# An antibody Fv against the charged loops of a cadherin domain

An arginine, flanked by a valine and a second arginine and lying near a loop rich in aspartates, marks this site on a cadherin domain of human cadherin EGF LAG seven-pass G-type receptor 3.

Target sequence: VASHYTGLVSEDAPPFTSVLQISATDRDAHANGRVQYTFQNGEDGDGDFTIEPTSGIVRTVRRLDREAVSVYELTAYAVDRGVPPLRTPVSIQVMVQDVNDNAPVF

Starting Fv: VH: QVQLVQSGAEVKKPGSSVKVSCKASGGIWSRLAIHWVRQAPGQGLEWMGGILLKYGTADYNQRFKGRVTITADESTSTAYMELSSLRSEDTAVYYCARSRERRGRFTYPFYWGQGTLVTVSS VL: DIVMTQTPLSLSVTPGQPASISCRSSQSLVDEYGMNALHWYLQKPGQSPQLLIYFAIVRRSGVPDRFSGSGSGTDFTLKISRVEAEDVGVYYCMQDLQLPLTFGQGTKLEIK

All structures and binding effects described here were predicted by computation, and none was measured. Binder residues carry H: for the heavy chain or L: for the light chain, while target residues have no prefix. Numbering runs sequentially along each chain and follows no antibody scheme. Each mutant was built on and compared with the current lead, the best design up to that point.

## The edges of the site and the acidic loop

The double mutant H:R31Y and H:R98K ranked lower than the starting Fv. In CDR-H1, H:R31 had hydrogen-bonded to the A68 backbone and rested against V69, while H:R98 in CDR-H3 had formed a salt bridge with D46. The mutant could not be placed reliably on the target, and neither replacement could be blamed alone.

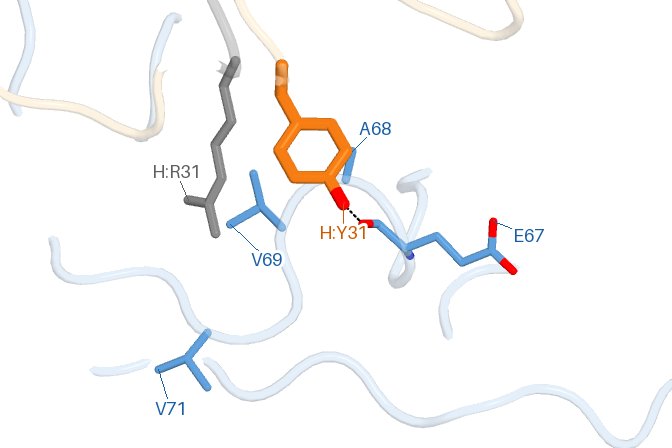
H:R31Y near E67, A68, V69 and V71, with the old side chain gray, the new one orange and target residues blue. The close-ups each come from a single predicted structure, whose polar contacts are dashed; the text follows the consensus of the predictions, so the two can differ.

For L:V58T in CDR-L2, the predicted effect was negative. The valine had lain against F16 and V61, and the mutant gave no dependable pose. Threonine has nearly the same shape but trades a methyl for a hydroxyl, which probably suited this nonpolar patch poorly.

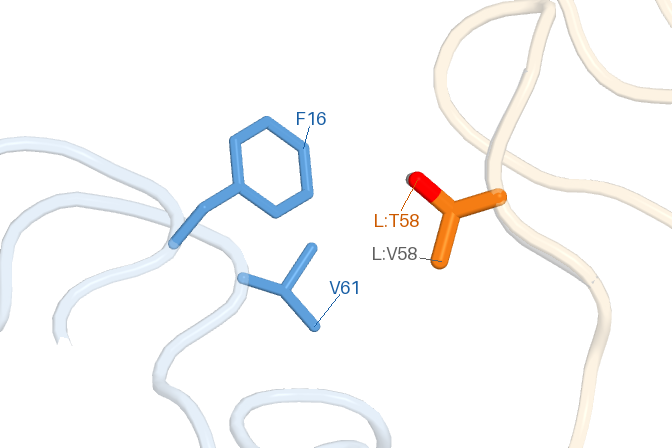
L:V58T beside F16 and V61, with the mutant laid onto the earlier design's pose.

H:T107W in CDR-H3 ranked lower. The threonine had only grazed R62, and the binding geometry became uncertain with tryptophan. There may have been too little room for an indole ring.

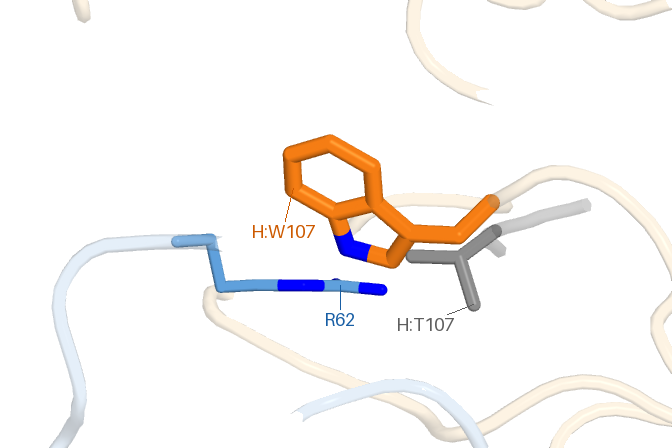
H:T107W next to R62.

The CDR-L2 replacement L:S61L had a negative predicted effect. Serine had touched F39 and hydrogen-bonded to its backbone. No trustworthy pose emerged for leucine, whose bulkier side chain cannot hydrogen-bond and may have fitted this polar spot badly.

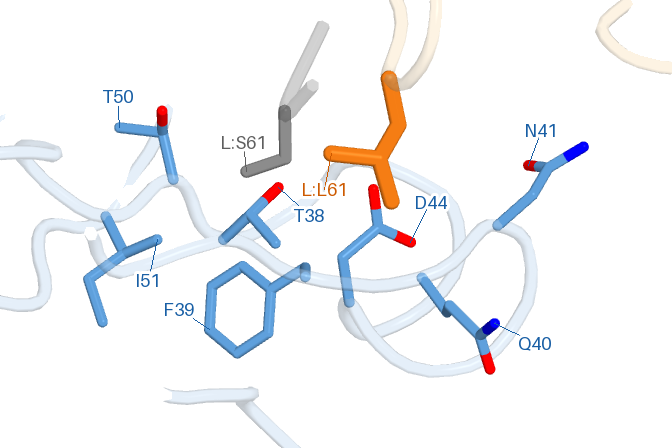
L:S61L among T38, F39, Q40, N41 and D44.

H:Y111I in CDR-H3 left the ranking about unchanged and was not kept. Tyrosine had contacted G42 and bonded to its backbone. Isoleucine leaned on N41 instead, and neighbouring H:F110 lost contact with G47. The bond to G42 thus appeared dispensable.

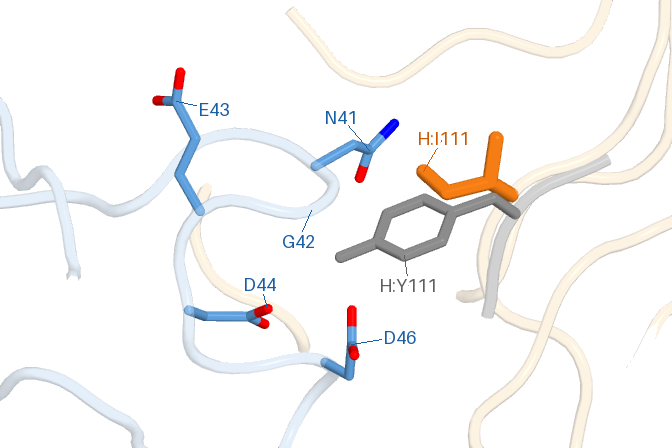
H:Y111I near N41, G42, D44 and D46.

With H:R100L, also in CDR-H3, the design ranked lower, so the starting Fv remained the current lead. Arginine had lain along D46, formed a salt bridge with D48 and hydrogen-bonded to Y72. The mutant had no reliable pose, plausibly because a purely nonpolar side chain offered these groups no partner.

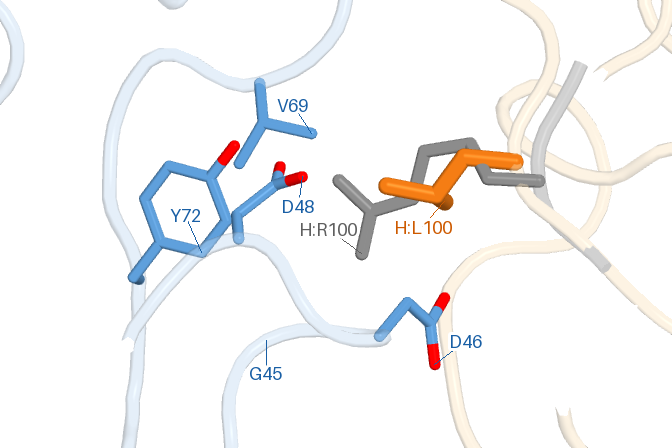
H:R100L facing D46, D48 and Y72.

## Around R62 and R63

H:R102Y in CDR-H3 ranked far higher and became the current lead. The arginine had paired with D48, but had also pressed against R62, bringing like charges together. Tyrosine kept the packing against R62 and hydrogen-bonded to the R63 backbone. Elsewhere, H:R103 gained a bond to the L64 backbone while approaching the like-charged R63, and L:M35 reached V61. Relief of repulsion at R62, with a ring suited to lying against a guanidinium group, probably outweighed the lost salt bridge.

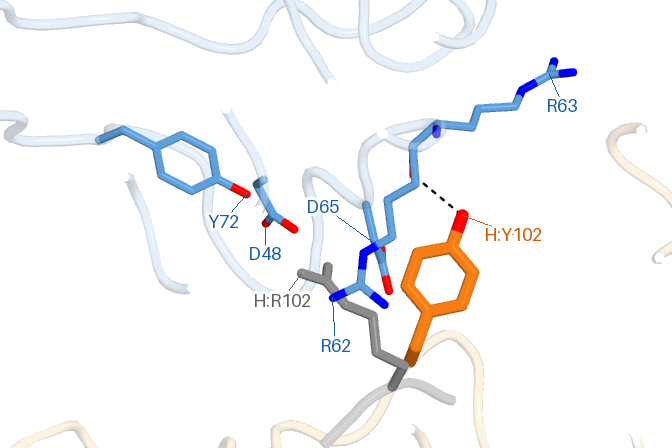
H:R102Y with D48, R62, R63 and D65.

Together, L:Y33D and L:M35L in CDR-L1 had a positive predicted effect, and both were carried forward. Tyrosine had simply rested on R63, whereas aspartate added a salt bridge to it and touched P15. Leucine retained methionine's contacts with P15 and F16 and exchanged V61 for R62. Charge pairing and a less flexible hydrophobic side chain could each have helped, but their contributions were not separated.

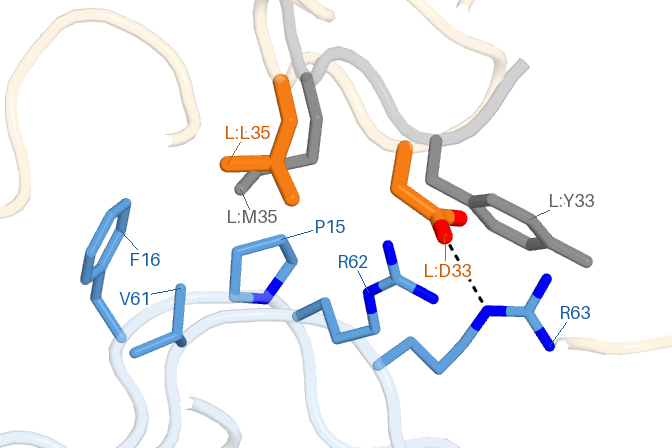
L:Y33D and L:M35L against P15, F16, V61, R62 and R63.

## The heavy-chain face from D46 to A68

H:R100Y ranked about level with the current lead and was set aside. Tyrosine gave up the salt bridge to D48 but stayed against D46 and hydrogen-bonded to it, while H:R31 lost its bond to A68. Taken with the earlier leucine mutant, this suggested that the position needed a polar partner for the acidic loop, though not necessarily a charge.

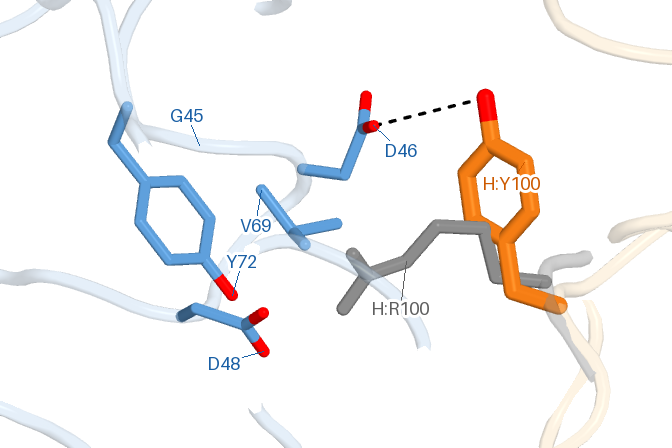
H:R100Y beside D46, D48 and Y72.

The predicted effect of H:R31D was neutral, and arginine stayed. Aspartate lost the bond to the A68 backbone and made no lasting contact of its own. Since even charge reversal was tolerated, this position seemed to contribute little to the current lead.

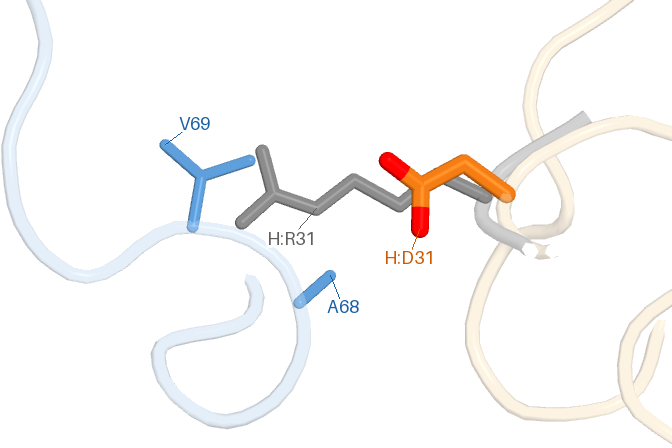
H:R31D near A68 and V69.

H:Y102E ranked lower. Glutamate formed a salt bridge with R62, but gave up tyrosine's packing there and its bond to the R63 backbone. H:R100 also lost its packing against D46 and came near R62, while H:Y111 gained a bond to D46. The ring's fit apparently mattered more here than an opposite charge.

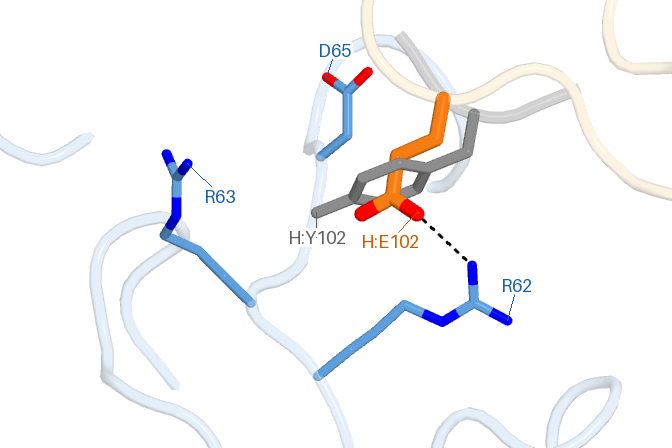
H:Y102E with R62, R63 and D65.

H:R31I made no appreciable difference to the ranking and was not adopted. Isoleucine replaced the backbone bond to A68 with packing against that residue. Elsewhere, H:Y102 gained contact with R63 and L:I57 lost F16, while like charges drew together between H:R100 and R62 and between H:E101 and D65.

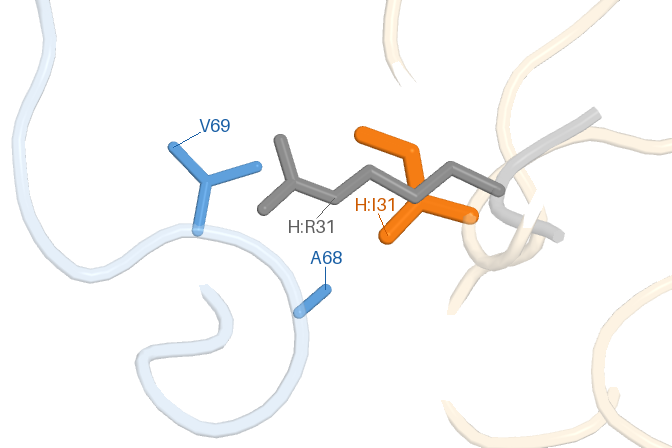
H:R31I beside A68 and V69.

## The light-chain face from P15 to N41

For L:D33N with L:L35I, the predicted effect was strongly negative. Asparagine still touched P15 and R63, but a hydrogen bond took the place of the salt bridge. Isoleucine met P15, F16 and R62 just as leucine had, and H:R100 moved near R62. The lost charge was a plausible cause, although isoleucine's branching close to the backbone could also have spoiled the fit.

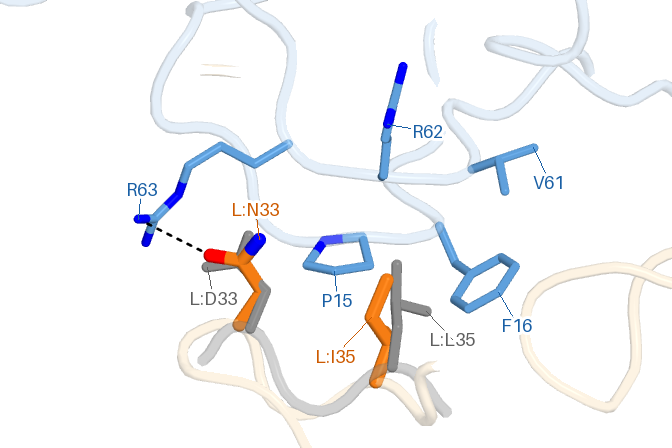
L:D33N and L:L35I facing P15, F16, R62 and R63.

On its own, L:L35F ranked far lower. Phenylalanine kept P15 and R62 but contacted V61 instead of F16. L:D33 lost P15, and H:R103 drew away from R63 and lost its bond to L64. New contacts of H:R98 with D46, H:F110 with D44 and L:S61 with T38 did not compensate. Such scattered changes suggested that the larger ring had shifted the Fv on the target.

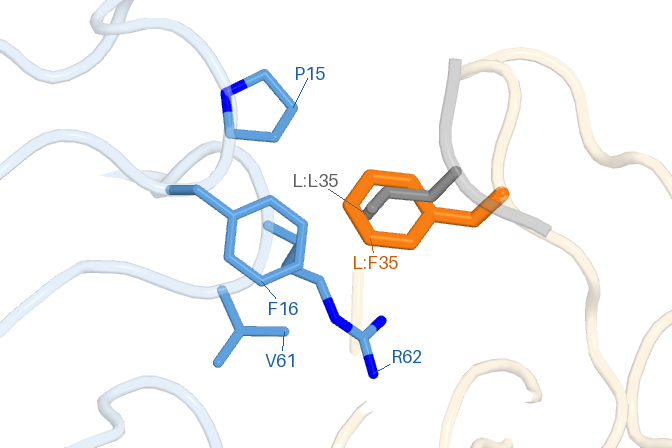
L:L35F among P15, F16, V61 and R62.

Combining H:R103K with L:S61H gave about the same rank, and neither was retained. Lysine stayed against D65, shedding both arginine's closeness to R63 and its bond to the L64 backbone. Histidine preserved serine's contacts with F39 and Q40 and its bond to D44, added packing against D44, and made a backbone hydrogen bond with N41. Farther off, H:Y111 bonded to G42 and L:R60 touched N41, but H:R31 released A68 and H:R100 neared R62. Gains and losses may have cancelled.

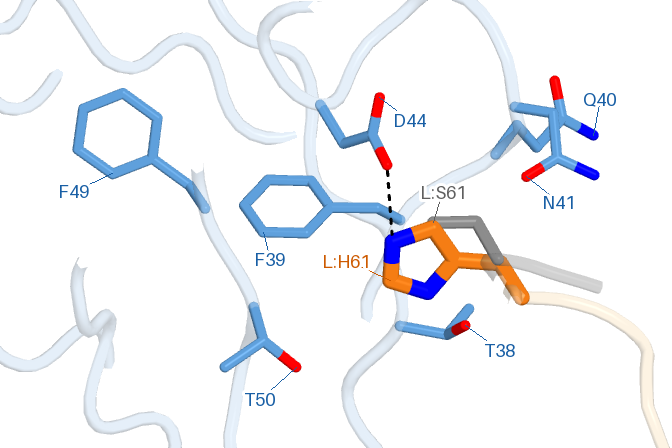
L:S61H with F39, Q40, N41 and D44.

## CDR-H1

H:R31L was neutral in its predicted effect, leaving the current lead in place. Like isoleucine, leucine rested against A68 without the backbone bond, and H:R100 again approached R62. The result supported the view that this position was permissive.

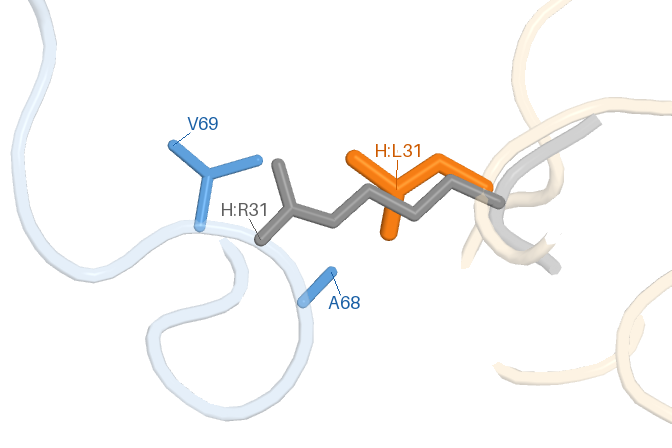
H:R31L next to A68 and V69.

One residue along, H:L32Y ranked higher and was carried forward. Leucine had made no consistent contact with the target, whereas tyrosine lay against D46 and hydrogen-bonded to it. The longer side chain probably spanned a gap, offering a hydroxyl well suited to a carboxylate.

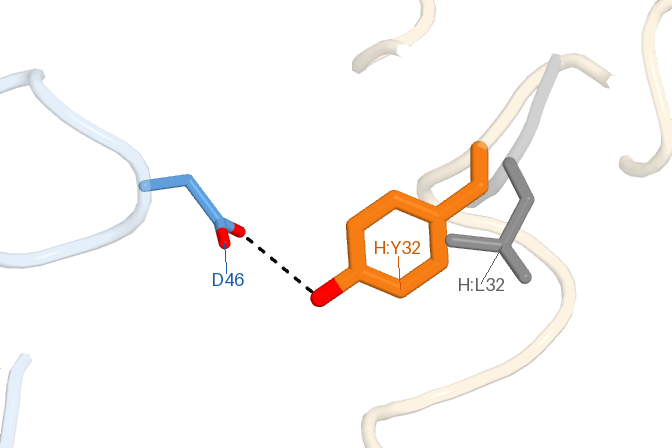
H:L32Y and the target's D46.

## Around F16 and V61

The mutant bearing L:L35K and L:Y54D ranked far lower. Leucine had nestled against P15, F16 and R62, while the framework tyrosine had covered G47 and V61 and bonded to the G47 backbone. No credible pose was obtained. Lysine may have been repelled by R62, and aspartate may have lost the ring's packing while adding negative charge near the acidic loop, but neither was tested alone.

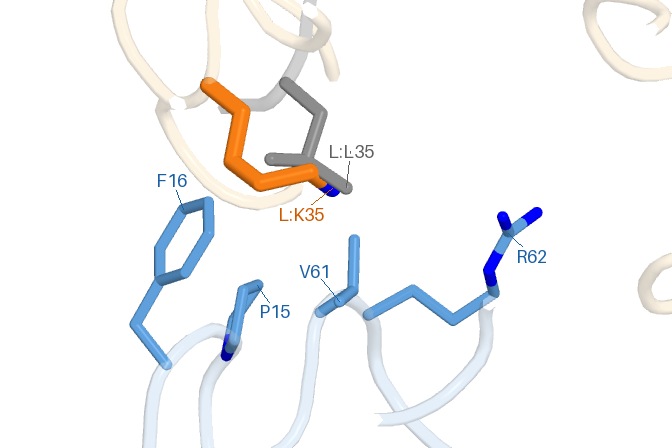
L:L35K near P15, F16, V61 and R62.

## The whole interface

The best design overall carried H:L32Y, H:R102Y, L:Y33D and L:M35L. It ranked far higher than the starting Fv, and its interface was predicted with confidence.

Final Fv: VH: QVQLVQSGAEVKKPGSSVKVSCKASGGIWSRYAIHWVRQAPGQGLEWMGGILLKYGTADYNQRFKGRVTITADESTSTAYMELSSLRSEDTAVYYCARSREYRGRFTYPFYWGQGTLVTVSS VL: DIVMTQTPLSLSVTPGQPASISCRSSQSLVDEDGLNALHWYLQKPGQSPQLLIYFAIVRRSGVPDRFSGSGSGTDFTLKISRVEAEDVGVYYCMQDLQLPLTFGQGTKLEIK

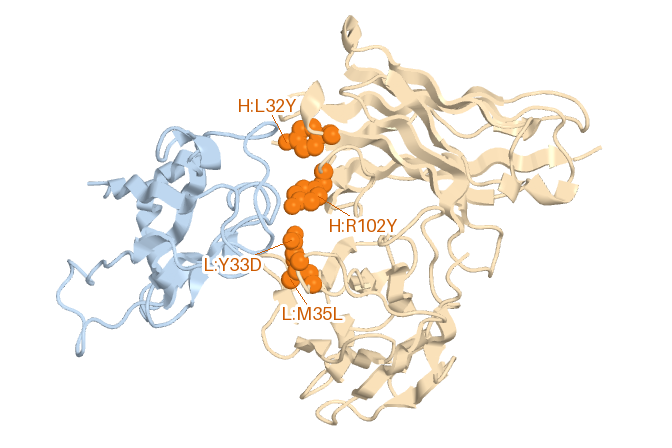
The final complex, with the target pale blue, the binder pale orange and side chains that differ from the start as orange spheres.

At the target's basic loop, the predictions favored tyrosine at H:102 against R62, and aspartate at L:33 opposite R63 together with leucine at L:35 against P15 and F16. At the acidic loop, they favored hydrogen-bond donors with reach: tyrosine at H:32, and arginine or tyrosine at H:100. Nonpolar valine at L:58 suited F16 and V61, and the best design kept tyrosine at L:54 over G47 and V61. H:31 accepted aspartate, isoleucine or leucine, and H:111 accepted isoleucine, all without gain.

The predictions disfavored either charge at H:102, large rings at L:35 or H:107, threonine at L:58, and leucine at the polar positions H:100 and L:61. On the evidence of paired replacements only, they also cautioned against neutralizing L:D33 or placing charges at L:35 and L:54.